Biochemist: How can a nanobody grip a largely helical surface where small hydrophobic patches lie among polar and charged side chains? That is the problem at this site on tRNA pseudouridine synthase A from Actinomycetota.

The target sequence: MIRLRVYLAYDGSGFHGWACQMDARSVQSEIENTIGALIHQLDLPTIVAGRTDAGVHARAQVFHFDIARNHPQMNKLTAERINKALPGDIRIHKIEEAPYGFDARFSALWREYTYTICDDPTGPTPLHRHEVFAWPVSLDIDKLNEASQCLIGVHDFFAFCKEKPKTTTIREVQRLEWHRNKDNYVVMTIRADAFCYSMVRSIVGALLPIGDGRRPVTWTQHLLSQESKISHIQTMQAFPLVLERVGYPPDKELFARQSETRARRG

The starting nanobody: ELQLVESGGGLVQAGGSLTVSCAASGFTFSRYVIGWSRQAPGKERELVAYIFTSGSTDYEDTVKGRFTISRDNAKNTLYLQMNSLKPEDTAMYYCARSGRFGGLYVYWGQGTQVTVSG

Co-folded model of the target and the binder:
């Protein structure tokens, strides 16, 4: 058996998320069905670095699957052939034999997302309407960045998890910053070791009232101190959210990293 | 209710042609990889041809150039045109829809028999 590592992008608007569902279109099912058909293997489990919610996009998602080294259809496992079979809203960037000890989920050091907002009262250009959220009030970048500081580091993000996970809600946020891009859109970038369900969209929902002046910059510290979910945090819409990148350690550290991650999560 | 109903099988002389079809209902036909498998007596079921959501096709090497798969999304119907038939093409032909991976939900029809005589 060898492990194949796959890098891809997708427009999430046509999907009910990454994970397979009974009667809904998912990124996982499109991939597993397409690759399985190409190699004549209809049971092809995949492991992904980050399961994205319905409507969430990915610029650089990673998954893996295992295959026999001498599989008769191995020659069909190229980005070119797979892309010819895939629908237009999924694209494989690269497929390769993974180094020893690689696991797409458990070897990852971090996942990084962006969330894009237009705070011009006239809204974004219609060409960006599927990926940029229209916010009717001007946002103060300095206040957003100030309020974000207390979220950086290791914290219990319970208040920001939409659903109770089977494991801990403790996460390490490594980067959280706001800036304006060349189109003058407000962009949040967040990087963490992992995220709980809807965590990024809930963080945006908590910070936007600070950015438009409805809440003080201390509001985020207050939310972090909650032992129960008594706060009203709006979980923002999915379409402005993009999984930008997944980070992995050097090859020689992959096995040790996945053992460490499994111990924390399991 | 998901249904896949094959038809058009029969007895045909070697070198002849036959078209089998599969009527699909109970799901959004255009959203799935769909194709044909076959099972000869005493052999394992093998994939013959399939058509992807993109419209791209793939064929088993032994039927390439002789068989043509097509789909009509407006009629929810899958076709397999079989030309230059050989006795080794004798099998039960099944329409199959892709499902959720994990081995749980690959959907198969009841099949249609194709027999190629001598």

Structural biologist: It has to cover those patches without stranding the polar groups. All structures and binding outcomes here are computed predictions, not measurements. Numbering is sequential along each chain, not an antibody scheme. Each trial edits the best binder so far, the reference.

Biochemist: What do Thr53Val in CDR2 and Arg100Asn in CDR3 do?

Structural biologist: The pair outperforms the start in silico and becomes the reference. Val53 rests against target Pro87, which threonine only grazed, plausibly a better nonpolar match. Asn100 trades arginine's contact with target Cys20 for packing against Met22 and a hydrogen bond to its backbone. Either edit could be responsible.

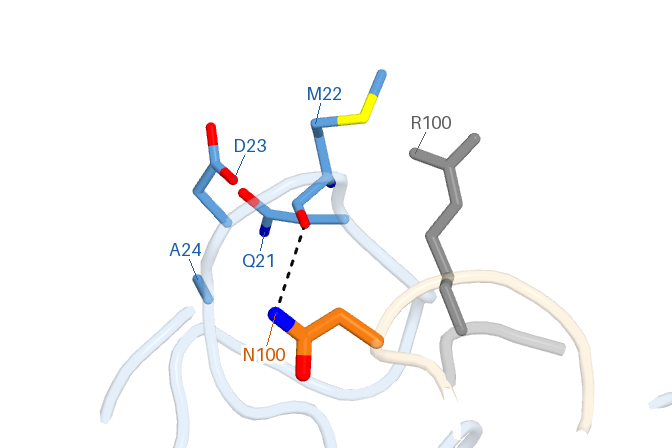
Arg100Asn near target Gln21, Met22 and Asp23, with the old side chain gray, the new orange and the target blue. The close-ups each come from a single predicted structure, whose polar contacts are dashed; only those that persist from model to model count as bonds in the text.

Biochemist: And Val33Thr in CDR1 with Leu104Met in CDR3?

Structural biologist: They are predicted to impair binding severely. Leu104 contacts target Asn33, Ala37 and Leu42 and shares a backbone hydrogen bond with Leu42; methionine merely brushes Leu42. Binder position 33 touches the target lightly either way, but becomes more polar.

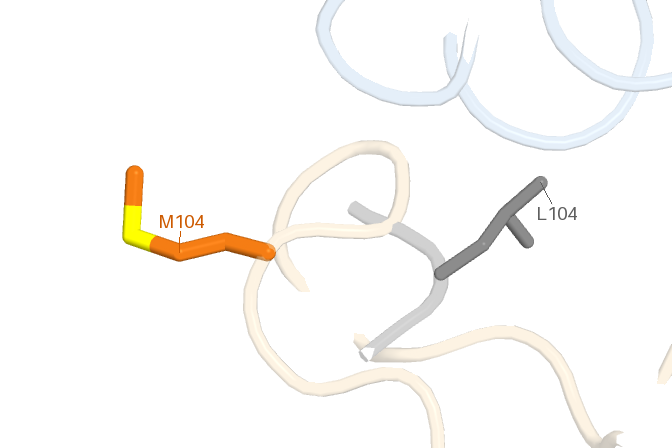
Leu104Met, with no target residue close enough to draw.

Biochemist: What about Ser98Asn, Gly99Leu and Leu104Gly?

Structural biologist: That variant underperforms in silico. Binder positions 98 and 99 keep their contacts with target Asn33. Gly104 retains the backbone bond to target Leu42 but has no side chain to pack, and binder Asn100 loses its hydrogen bond. Both losses may contribute.

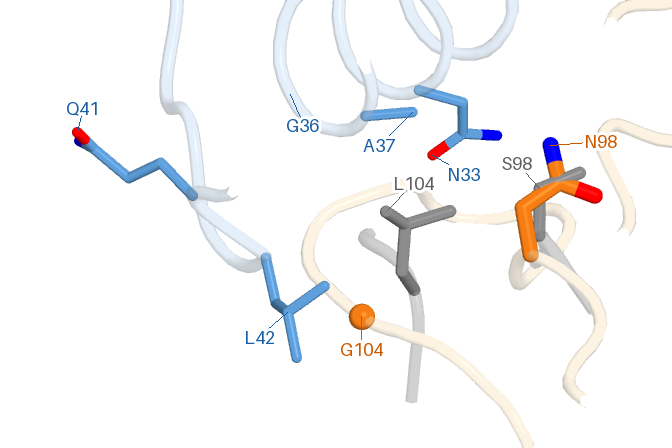
Leu104Gly and Ser98Asn beside target Asn33, Ala37 and Leu42.

Biochemist: How do Asp58Pro and Gly103Glu fare?

Structural biologist: They underperform badly in silico, with no reliable placement on the target. Proline cannot make Asp58's salt bridge to target Lys76, while glutamate adds bulk and charge where glycine skimmed target Asn33 and Leu42. Either might be disruptive.

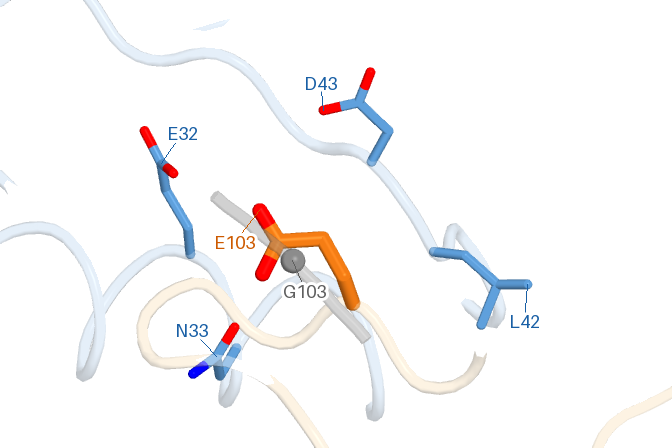
Gly103Glu overlaid on the reference pose near target Glu32, Asn33, Leu42 and Asp43.

Biochemist: What happens with Ser98Ile and Phe101Ser?

Structural biologist: These are predicted to improve binding, and both carry forward. Serine packed only against target Asn33; isoleucine also reaches Ala37 and Leu42, a patch suited to an aliphatic side chain. That may outweigh losing Phe101's packing along target Cys20 to Met22, and the hydrogen bonds from binder Gly99 and Asn100.

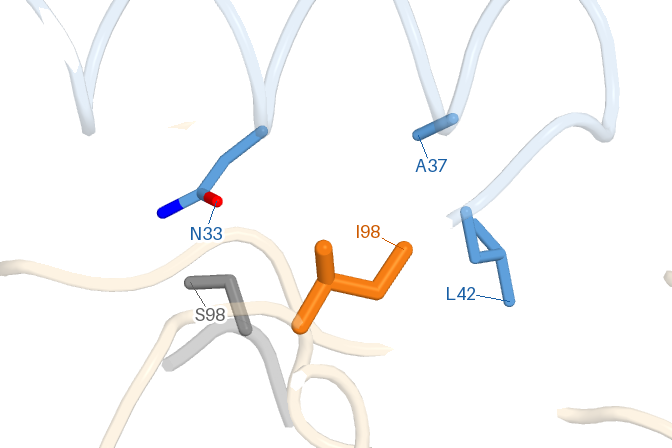
Ser98Ile with target Asn33, Ala37 and Leu42.

Biochemist: And Gly102Asp, Leu104Arg and Val106Ala?

Structural biologist: The trio outperforms the reference in silico and replaces it, though the local contacts don't explain why. Neither Asp102 nor Arg104 steadily touches the target, Leu104 had already disengaged, and Ala106 has less contact with target Leu42 than valine. Elsewhere, framework Leu47 and Glu60 gain contacts with target Ala37 and His40 respectively, suggesting a shifted fit.

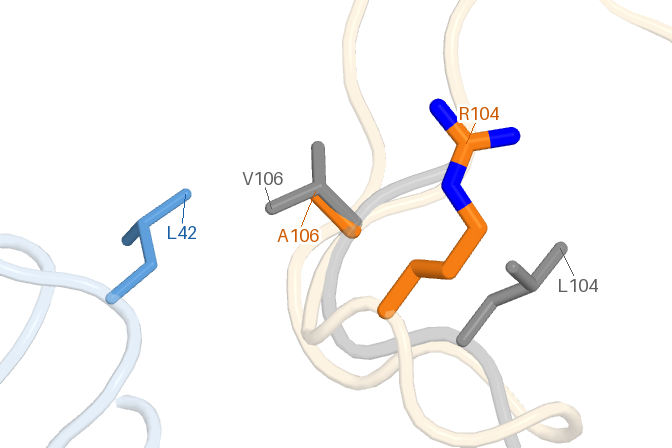
Leu104Arg and Val106Ala with target Leu42.

Biochemist: What comes of Ile98Ala with Tyr105Asn?

Structural biologist: The combination is predicted to impair binding. Ala98 still meets target Asn33 but no longer Leu42. Tyr105 lay against target Leu42 and Asp43, whereas asparagine scarcely reaches Asp43. Both edits remove cover from the hydrophobic Leu42, and new packing there by binder Ala106 apparently cannot compensate.

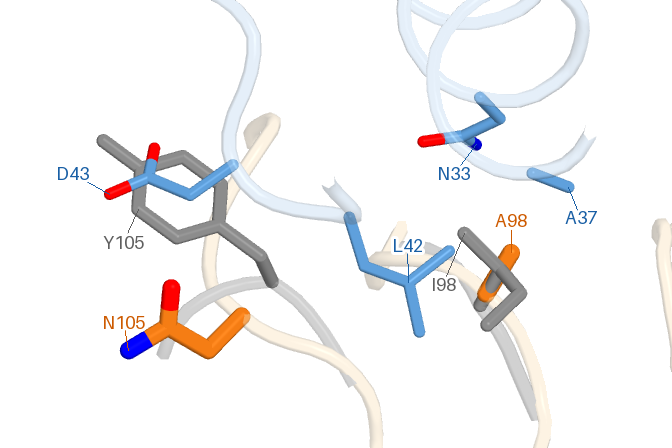
Ile98Ala and Tyr105Asn near target Asn33, Leu42 and Asp43.

Biochemist: How about Arg31Glu and Ile98Tyr?

Structural biologist: In silico, they underperform by a wide margin. The contacts don't account for it: Arg31's like-charge pairing with target Arg25 disappears, and Tyr98 packs more broadly, hydrogen bonding to the backbone of target Gly36 and Gln41. One possible cost is binder Ser54's lost backbone bond with target Ala85.

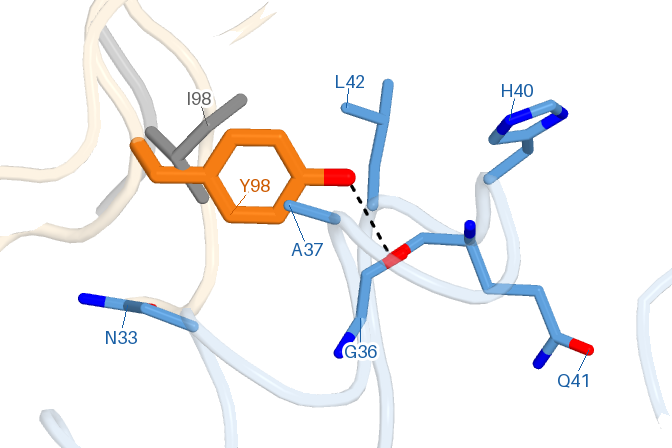
Ile98Tyr among target Asn33, Gly36, Ala37, Gln41 and Leu42.

Biochemist: And Arg31Leu with Tyr59Phe?

Structural biologist: This trial underperforms in silico. Leu31 removes the charge near target Arg25 but only grazes Glu30, and Phe59 loses tyrosine's faint touch on target Lys76. Perhaps more importantly, binder Val53 leaves target Pro87, and the backbone bond between binder Ser54 and target Ala85 goes.

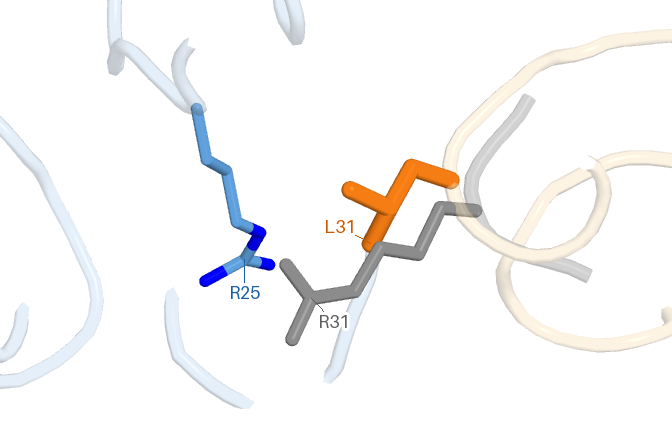
Arg31Leu beside target Arg25.

Biochemist: What do Arg31Gln and Val33Thr give?

Structural biologist: A large predicted impairment of binding. Neither new residue keeps steady target contact, so Val33's packing against target Asn33 is lost, as are those same Val53 and Ser54 contacts. Threonine resembles valine in shape, so polarity may matter, but no trial isolates it.

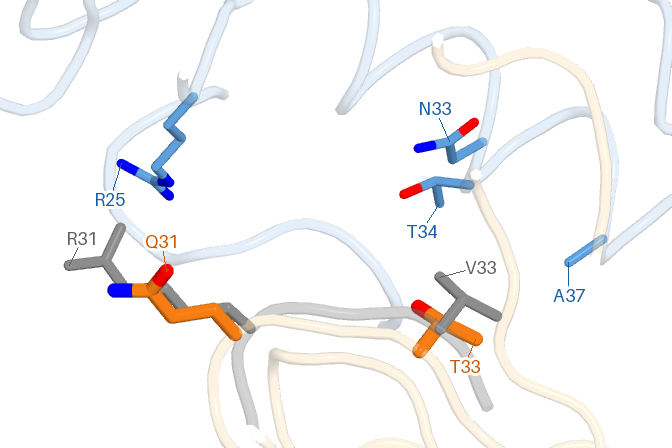
Val33Thr and Arg31Gln with target Arg25, Asn33, Thr34 and Ala37.

Biochemist: What about Ile98Leu and Gly99Val?

Structural biologist: They underperform the reference in silico, for no reason evident in the contacts. Leu98 keeps isoleucine's partners and adds target Ala37; Val99, like glycine, just brushes target Asn33. Altered branching or lost glycine flexibility might strain the loop.

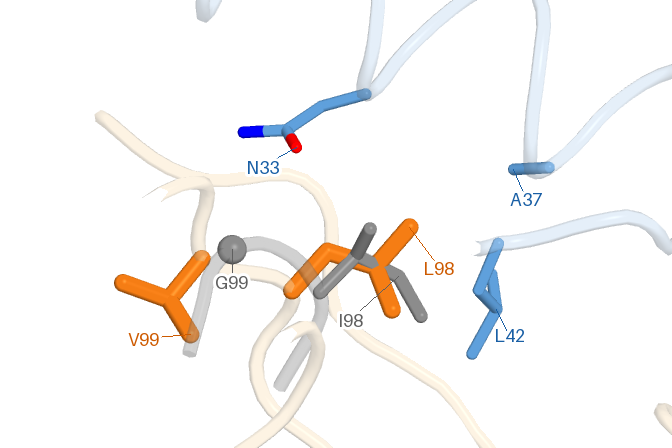
Ile98Leu and Gly99Val near target Asn33, Ala37 and Leu42.

Biochemist: And Val33Tyr, Ile98Thr and Tyr105Leu together?

Structural biologist: They are predicted to impair binding sharply, leaving no trustworthy bound arrangement. All three original residues packed against target Asn33 or Leu42. Crowding from Tyr33, polarity from Thr98 or the missing aromatic ring could each spoil that fit.

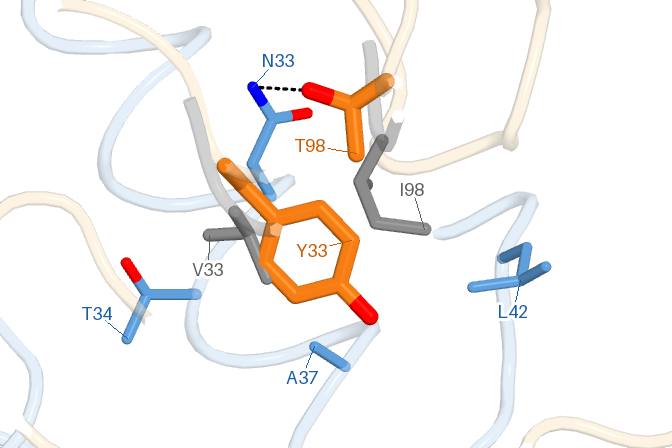
Val33Tyr and Ile98Thr with target Asn33, Thr34, Ala37 and Leu42.

Biochemist: How do Gly99Gln and Ser101Ile compare?

Structural biologist: Predicted binding is essentially unchanged, so the reference stays. Gln99 remains marginal, while Ile101 settles against target Gln21 and Met22, where serine made little contact. Extra packing on this target loop seems to bring little net benefit.

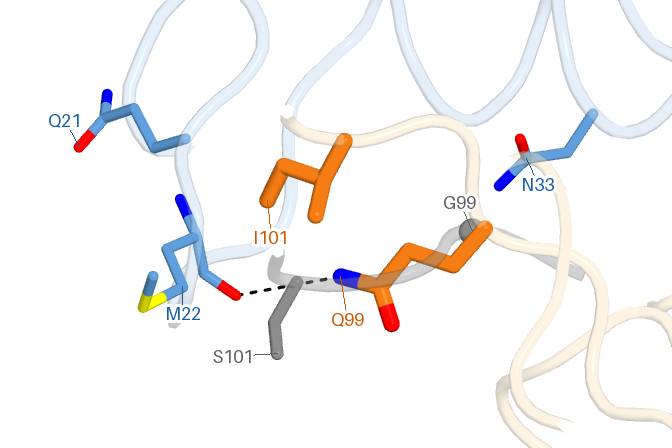
Ser101Ile and Gly99Gln near target Gln21, Met22 and Asn33.

Biochemist: What happens with Phe52Leu and Gly99Pro?

Structural biologist: The variant greatly underperforms in silico and cannot be placed with confidence. Phe52 spans target Thr34, Ala37, Leu38 and Ala85, which leucine may be too small to cover. Gly99 hardly touched the target, but proline could distort CDR3, so the cause remains open.

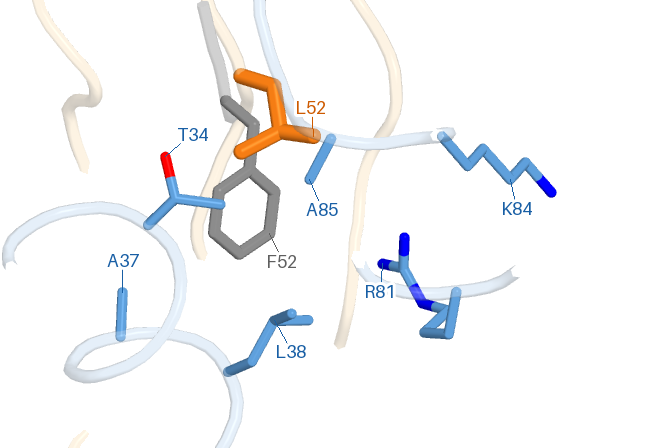
Phe52Leu overlaid on the reference pose near target Thr34, Ala37, Leu38 and Ala85.

Biochemist: Which design is best overall?

Structural biologist: The one carrying Thr53Val, Ser98Ile, Arg100Asn, Phe101Ser, Gly102Asp, Leu104Arg and Val106Ala. It far outperforms the start in silico, with a moderately confident interface.

Its sequence: ELQLVESGGGLVQAGGSLTVSCAASGFTFSRYVIGWSRQAPGKERELVAYIFVSGSTDYEDTVKGRFTISRDNAKNTLYLQMNSLKPEDTAMYYCARIGNSDGRYAYWGQGTQVTVSG

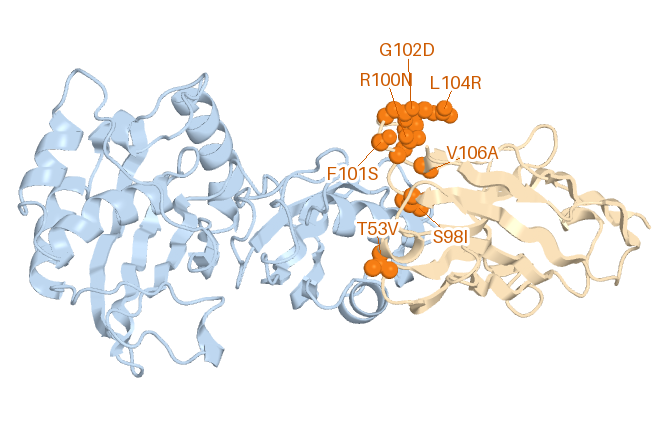
The final complex, target pale blue and binder pale orange, with side chains that differ from the start as orange spheres.

Biochemist: So what does this target want from a binder?

Structural biologist: The predictions favor nonpolar cover on two patches. Aromatic binder Phe52 covers target Ala37, Leu38 and Ala85, with compact Val53 against target Pro87. Branched Ile98 and aromatic Tyr105 and Trp108 gather around target Leu42, while binder Val33 meets target Asn33.

They also favor polar partners alongside: binder Ser54 and Ser56 hydrogen bond to the target backbone around Lys84, and acidic Asp58 pairs with target Lys76 and Arg81.

They argue against polar or bulky replacements for binder Val33, replacing Ile98 or Tyr105, and prolines at binder positions 58 and 99. Even replacing binder Arg31, despite its apparent charge repulsion, always accompanies poorer predicted binding. Because every trial combines edits, these single-position preferences remain inferences.